# Interface mutations in a nanobody designed against a bacterial nuclease domain

The target is a bacterial Phage-Barnase-EndoU-ColicinE5/D-RelE like nuclease 3 domain-containing protein.

Target sequence: MKMIYSIHHIPIRITDERLYHIISNHPELQNMDDEIEKTLTDPDLIQEGDFGELLAIRLYPKTPITENKYLVVVYKETKQDGFIITAYYTSMFSKRRKVIWKR

Starting nanobody (numbered sequentially along the chain): EVQLVESGGGLVQAGGSLRLSCAASGSTLDDSTNRWYRQAPGKQRELVASINFLDIISYVDSVKGRFTISRDNAENTLYLQMNSLKPEDTAVYYCWDSGGSGSLGAYWGQGTQVTVSS

Predicted structure:
Amino acid sequence: MKMIYSIHHIPIRITDERLYHIISNHPELQNMDDEIEKTLTDPDLIQEGDFGELLAIRLYPKTPITENKYLVVVYKETKQDGFIITAYYTSMFSKRRKVIWKR
Amino acid sequence: EVQLVESGGGLVQAGGSLRLSCAASGSTLDDSTNRWYRQAPGKQRELVASINFLDIISYVDSVKGRFTISRDNAENTLYLQMNSLKPEDTAVYYCWDSGGSGSLGAYWGQGTQVTVSS
């Protein structure tokens, strides 16, 4: 189990089982632990989703897929702690979601 | 178990005001994200107002400047102050809580009816 502090200084957990599940659904994230961590700790922006989850988003010029992809880390955060739900690369993210933090 | 109970709905003339309350048990509202949704007859449920765990507040455009979301930590209660009410605000209003850590699920209240007559 790993703990990563969000930009709000709240401990966000990822278990080995959760990471394995994410990679099983998104094989391009194999060996991308550092990018997941960096996106959570140093995002370009954070959006709030329909179920109160947060989406930390950061642009990467180099990825296993193509150049210039966003990594999205989806996580739940409260005042006490949180956990990573999933992560994925995308070329586009929804502009309709509420932005709660931006660089 | 989390329970959310709304109150304060009723019939009011256009231009009037109502204050909705949502009392929570089994969770601490101030730790999480809380929202008000509404559903008019024949329409989909829509977000009205949100206050997140960092106290960041947002509103749907149609209620900005008229509605105010707040919460009282001591009473564990979420509020919606609704001013300058319009017939278009007629709906069942629902309280929503994102829940504590370790849960992906969210919780809903049973709703309170707001009816605005012209």

All structures are computed models, and all binding outcomes are predictions drawn from them rather than measurements.

## The CDR loops along target residues K76 to I85

Trial 1 mutates the starting binder, the first parent, from F to Y at position 53 and G to N at position 100. Computationally, the variant binds comparably to the parent, which is retained. In CDR2, binder F53 rests against target I10, L54 and E77 to K79. Tyrosine adds a hydrogen bond to target E77 but gives up I10 and K79. In CDR3, binder N100 gains a backbone hydrogen bond to target K76, while binder D30 in CDR1 loses its own to target K79. These gains and losses may cancel.

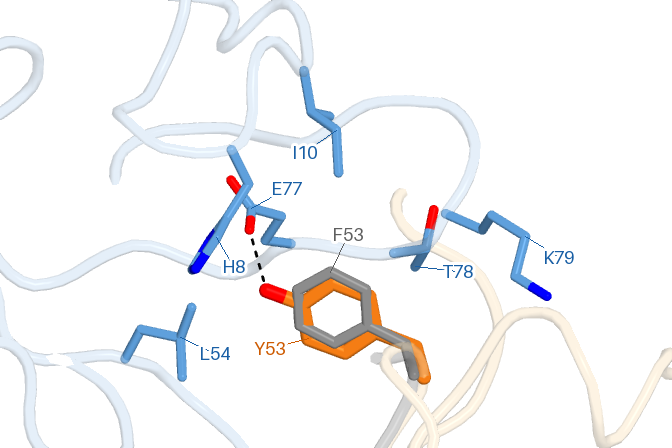
F to Y at binder position 53, with the old side chain gray, the new one orange, and target residues including I10, L54 and E77 blue. The close-ups each come from a single predicted structure, whose polar contacts are dashed; the discussion ignores those that don't recur across predictions.

Trial 2 changes D to S at position 30, N to G at position 52 and S to G at position 103. The prediction is likely worse binding. In the parent, D30 forms a salt bridge with target K79, N52 grazes target E48 and I100, and S103 makes a backbone hydrogen bond to target K76. The variant cannot be placed reliably, but serine removes a complementary charge and the glycines may loosen their loops.

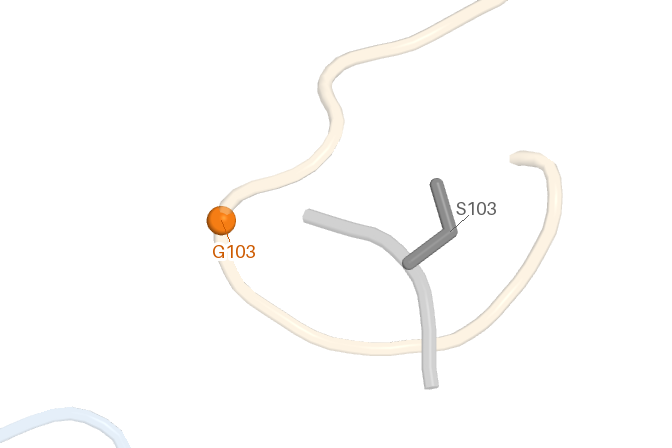
S to G at binder position 103, with the variant overlaid on the parent's pose.

Trial 3, S to G at position 101, is a predicted regression from the parent. Binder S101 lies against target D81 and hydrogen bonds to it. Glycine has no hydroxyl to offer that carboxylate, and losing this attachment with nothing to replace it is a plausible cause, although the variant's own contacts are uncertain.

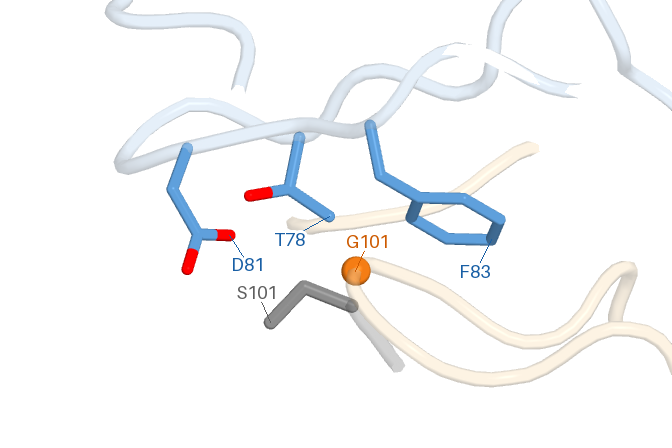
S to G at binder position 101, beside target T78, D81 and F83.

Trial 4 combines L to M at position 54, S to T at position 98 and L to N at position 104. In the model, these make the binder less sticky than the parent. Binder L54 originally contacts target H8, S98 has a backbone hydrogen bond to target K76, and L104 covers target F83 and I85. A polar amide may suit that hydrophobic patch poorly, but no dependable complex emerges and the mutations' effects cannot be separated.

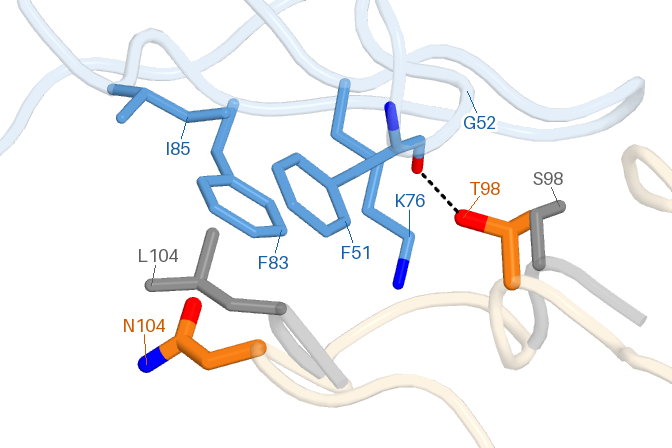
S to T at binder position 98 and L to N at position 104, near target K76, F83 and I85.

Trial 5 pairs T to Y at position 33 with F to Y at position 53. Computed binding compares unfavorably with the parent's, and the binder's placement is uncertain. Binder T33, in CDR1, only brushes target E48. Because Y53 is tolerated in trial 1, suspicion falls on position 33, where a large ring may not fit.

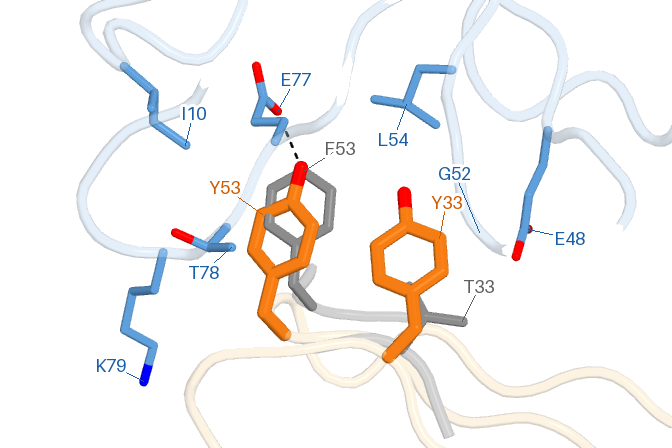
T to Y at binder position 33 and F to Y at position 53, near target E48, L54 and E77.

Trial 6 introduces F to D at position 53 and L to F at position 104. Binding is expected to be worse than the parent's. Aspartate replaces the ring lying on target I10 and L54 and could bring a negative charge close to target E77. Phenylalanine keeps binder position 104 hydrophobic but enlarges it. Either could be responsible, since the new contacts are unresolved.

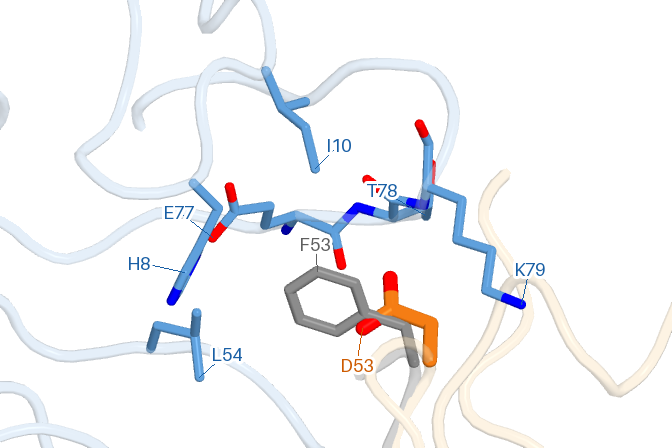
F to D at binder position 53, overlaid on the parent's pose near target I10, L54 and E77.

Trial 7, G to D at position 100 with L to T at position 104, brings essentially no predicted change, and the parent stays. Binder G100 only skims target K76 and T78, whereas D100 makes a backbone hydrogen bond to K76. The shorter threonine loses target I85 and scarcely reaches F83. The new bond may offset the lost packing, or that packing may matter only modestly.

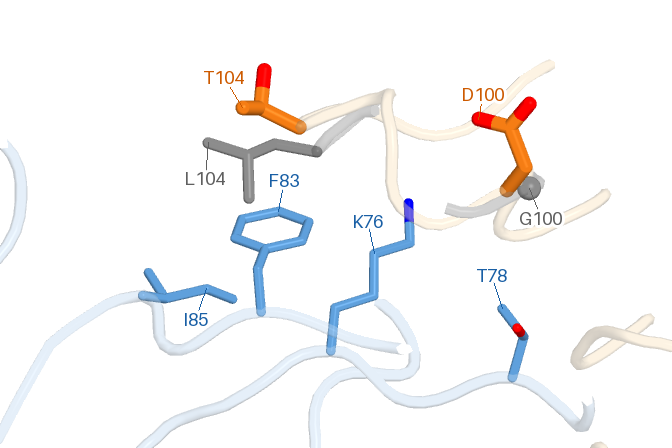
G to D at binder position 100 and L to T at position 104, with target K76, T78, F83 and I85.

## Charged and backbone contacts in CDR1 and CDR3

Trial 8 changes R to K at position 35 and G to Y at position 100. Together they weaken modeled binding relative to the parent. Binder R35 forms a salt bridge with target E48 and hydrogen bonds to the backbone of target G49 and D50. Lysine keeps the charge but lacks the broad guanidinium group suited to such a network, while tyrosine may crowd CDR3. No reliable geometry is available to distinguish these explanations.

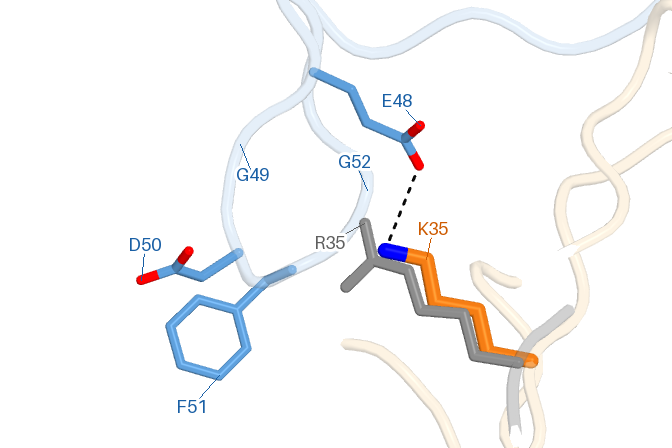
R to K at binder position 35, facing target E48 through G52.

Trial 9 makes D to Q at position 31 and F to L at position 53. Computationally, this binder fares worse than the parent and has no well-defined position on the target. Binder D31 bonds to target K79 backbone to backbone, which glutamine could in principle also do. Leucine is hydrophobic but lacks the flat face of F53, so reduced packing is one possible cause.

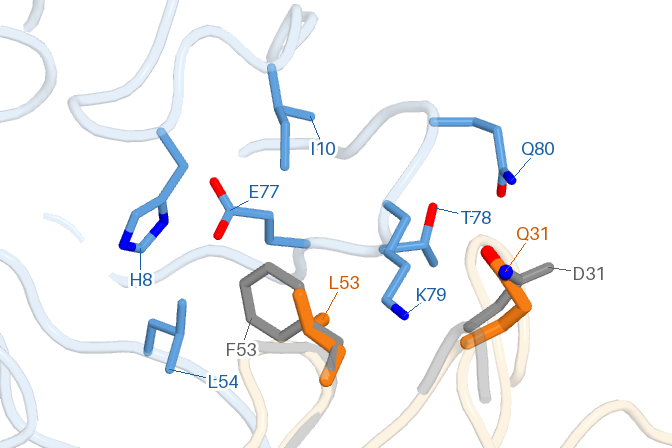
D to Q at binder position 31 and F to L at position 53, near target I10, L54, K79 and Q80.

Trial 10 alters CDR3 with S to P at position 98, S to L at position 101 and G to S at position 105. The model points to worse binding than the parent's, without a trustworthy structure. Proline restricts the backbone and removes its amide hydrogen where binder S98 bonds to target K76. Leucine cannot reproduce serine's side-chain bonding to target D81. Both may matter more than replacing binder G105, which has only slight contact with target K76.

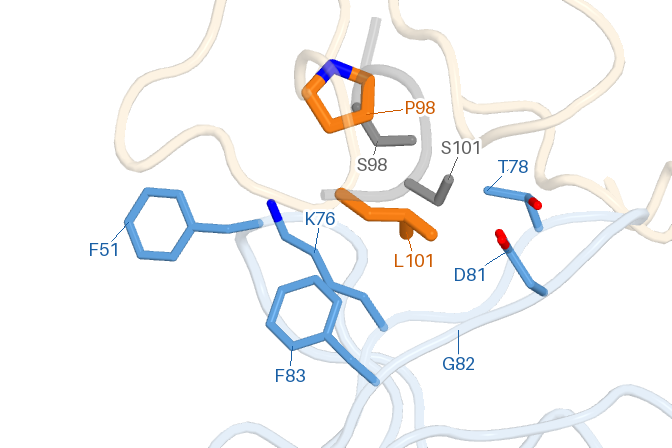
S to P at binder position 98 and S to L at position 101, near target F51, K76, D81 and F83.

## CDR2 and its neighbors near target H8, E48 and I100

Trial 11, L to E at position 54, registers as a computed regression from the parent. Binder L54 supplies a nonpolar surface for the ring of target H8. The glutamate's contacts cannot be assigned, but the result suggests that this site suits a hydrophobic side chain better than a carboxylate, which is costly to withdraw from water.

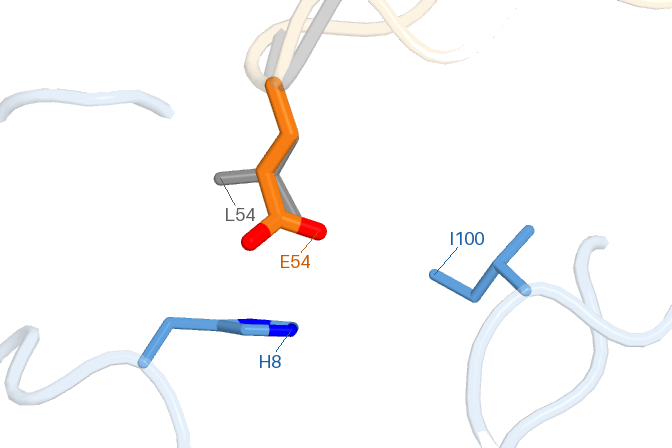
L to E at binder position 54, overlaid on the parent's pose beside target H8 and I100.

Trial 12 combines T to I at position 33 with N to D at position 52. The pair leaves the binder with a weaker predicted hold than the parent. Both original residues sit at the edge of contact with target E48. Isoleucine removes a hydroxyl near that carboxylate and aspartate may repel it, though the model is too uncertain to show either effect.

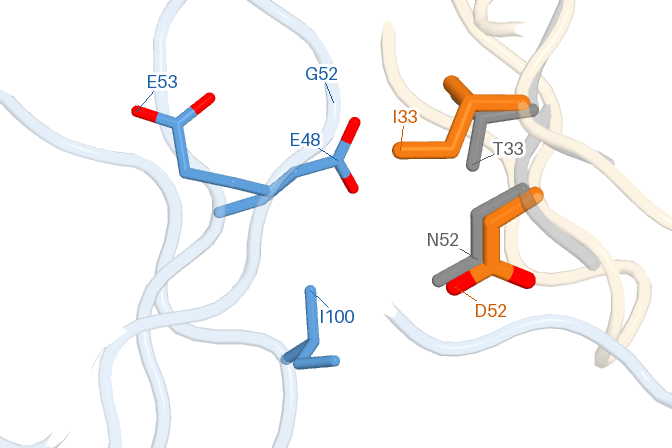
T to I at binder position 33 and N to D at position 52, overlaid on the parent's pose near target E48 and I100.

Trial 13 changes only N to R at position 52. The variant is computed to bind less favorably than the parent. A positive charge might seem a good match for nearby target E48, yet no convincing complex results. Arginine may be too large for the site or may compete with binder R35. The glycine and aspartate variants are also consistent with a preference for asparagine, although both carry other mutations.

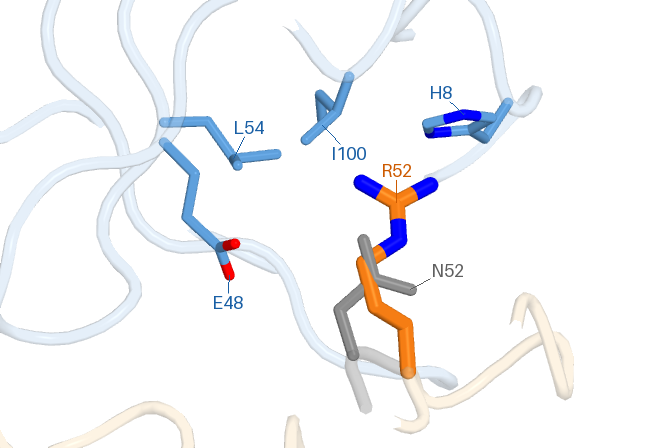
N to R at binder position 52, with target H8, E48, L54 and I100.

Trial 14 introduces N to S at position 52, G to T at position 99 and L to K at position 104. The expected result is poorer binding than the parent's. Lysine puts a charge where leucine meets hydrophobic target F83 and I85, threonine adds bulk near target K76 and T78, and serine shortens the side chain near target E48. With the variant's orientation unsettled, any of these could contribute.

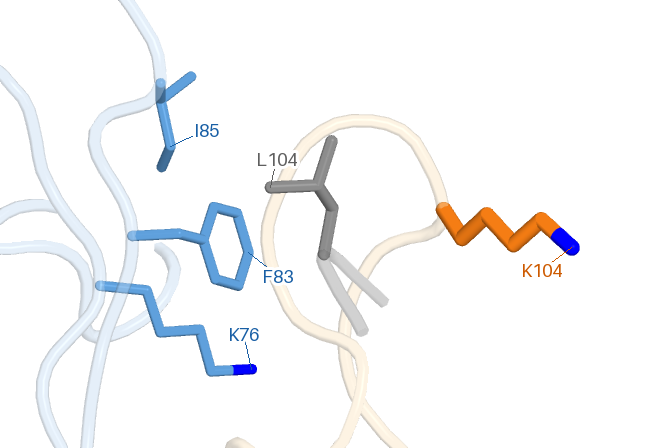
L to K at binder position 104, overlaid on the parent's pose with target K76, F83 and I85.

Trial 15 makes D to E at position 31, S to W at position 58 and S to I at position 103, a predicted step down from the parent. Binder D31 and S103 make backbone hydrogen bonds to target K79 and K76, respectively, and S58 lightly contacts target K98. All the replacements are larger, but the old contacts offer no clear explanation and the new ones are undetermined.

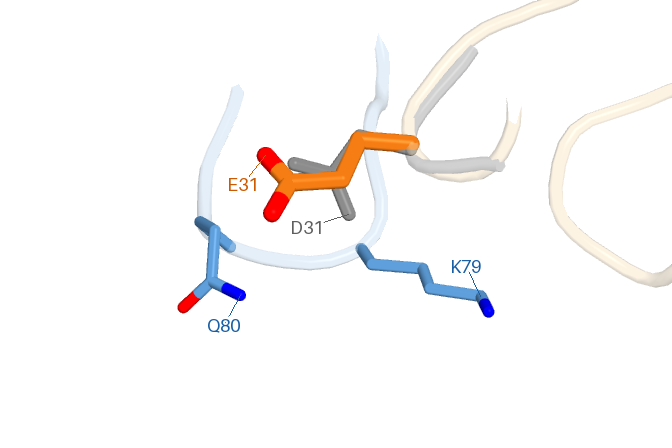
D to E at binder position 31, beside target K79 and Q80.

## The CDR3 tip and the surface around target E77

Trial 16 changes G to N at position 100, S to G at position 101 and G to K at position 102. In the model, these make the binder stickier, and the variant becomes the parent. Binder N100 again makes a backbone hydrogen bond to target K76. Binder G101 gives up target D81 and gains a backbone hydrogen bond to target R13. Binder K102, replacing a glycine that grazes target F83, forms a salt bridge with D81 despite lying near the like-charged R13.

The contrast with trial 3 suggests that glycine at position 101 is acceptable once a neighbor takes over the contact with target D81. No single mutation can be credited with the gain.

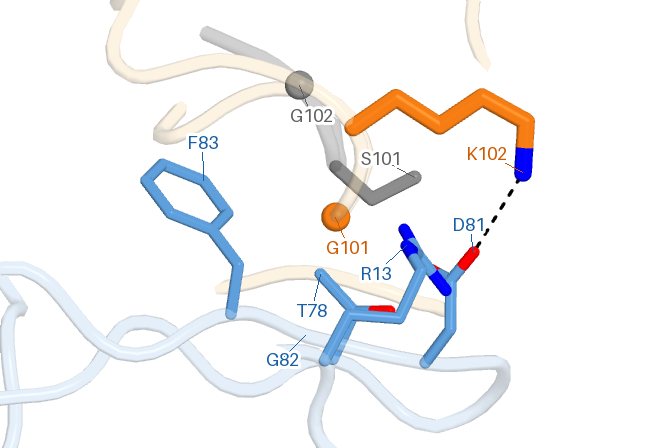
S to G at binder position 101 and G to K at position 102, near target R13, D81 and F83.

Trial 17 applies F to Y at position 53 to this parent. Computationally, it binds more favorably, and the mutation is carried forward. The ring keeps its packing against target L54, E77, T78 and K79 and adds a hydrogen bond to E77. Here the mutation is isolated, and its hydroxyl is the likely source of the gain. Unlike in trial 1, the bond costs no packing contact, which may explain the different outcomes.

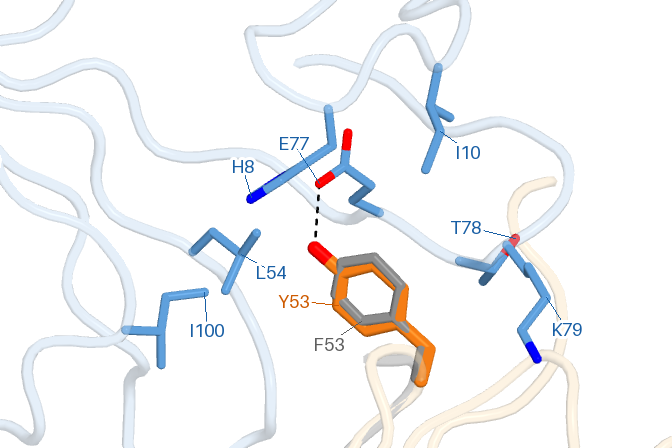
F to Y at binder position 53, near target L54, E77, T78 and K79.

## Contacts at target F51, Q80 and I100

Trial 18 pairs D to N at position 31 with W to N at position 96. The prediction is far worse binding, and the parent is kept. Binder N31 retains the backbone bond to target K79 and still contacts Q80, although it stops packing against K79. Binder W96 rests on target F51, whereas N96 finds no steady partner. Binder D30 also loses its salt bridge with target K79, and R35 its hydrogen bonds to target G49 and D50. Tryptophan may help seat the wider interface, but the CDR1 mutation could share responsibility.

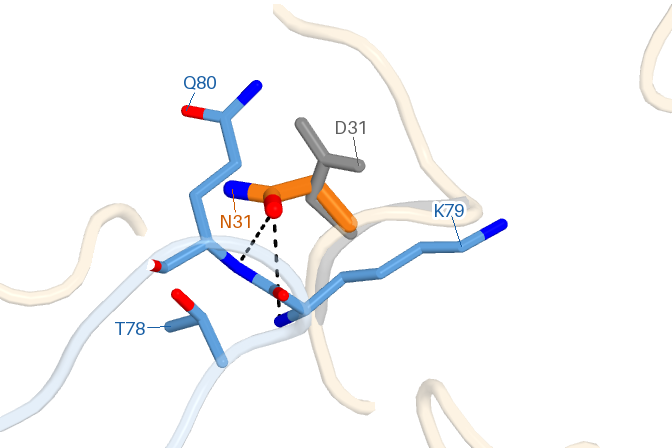
D to N at binder position 31, with target T78, K79 and Q80.

Trial 19, I to M at position 56 with G to E at position 105, is a predicted improvement on the parent, and both are kept. Binder I56 hardly reaches target K98 and I100, while the longer, flexible methionine settles against I100. Binder G105 has a backbone hydrogen bond to target K76 in this parent, but E105 makes only marginal contact and no salt bridge. The contacts point toward methionine as the contributor, though neither mutation is tested alone.

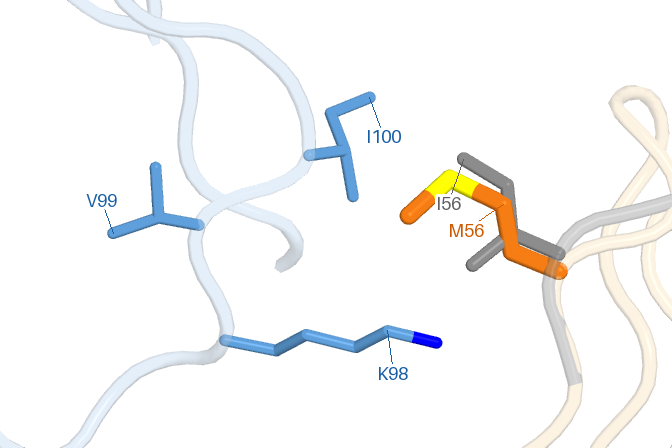
I to M at binder position 56, beside target K98, V99 and I100.

## The interface as a whole

The best design comes from trial 19 and is predicted to bind far better than the start, with a confidently modeled interface. It carries Y53, M56, N100, G101, K102 and E105, accumulated in trials 16, 17 and 19.

Final sequence: EVQLVESGGGLVQAGGSLRLSCAASGSTLDDSTNRWYRQAPGKQRELVASINYLDMISYVDSVKGRFTISRDNAENTLYLQMNSLKPEDTAVYYCWDSGNGKSLEAYWGQGTQVTVSS

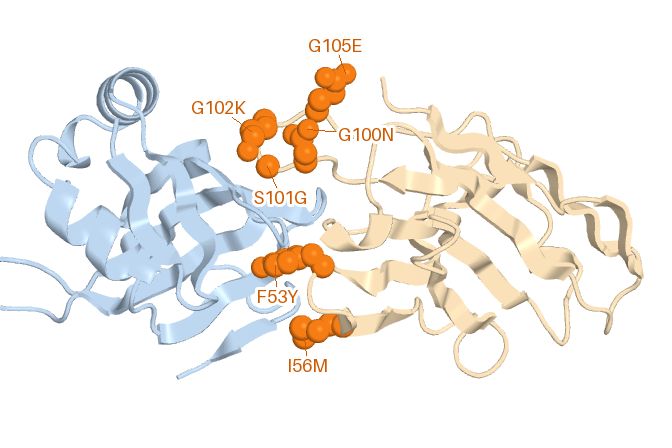
The final complex, with the target pale blue, the binder pale orange and side chains that differ from the start as orange spheres.

The predictions favor a binder that combines nonpolar packing with well-placed charges. The packing comes from tryptophan at position 96 on target F51, leucine at 54 on target H8, methionine at 56 on target I100, and an aromatic ring at 53 on target L54, preferably a tyrosine that also bonds to target E77. Leucine at 104 covers target F83 and I85, although threonine is tolerated alongside binder D100.

The favored polar contacts pair binder D30 with target K79, binder R35 and N52 with target E48, and binder K102 with target D81. Backbone hydrogen bonds link binder D31 to target K79, positions 98, 100 and 103 to target K76, and G101 to target R13, so loop shape probably matters too. Asparagine or aspartate fits position 100.

The predictions most directly disfavor arginine at binder position 52, glutamate at 54, and removing S101 without another partner for target D81. Combined mutations also argue, less specifically, against losing the rings at 53 and 96, replacing R35, or placing bulky rings at 33 and 100.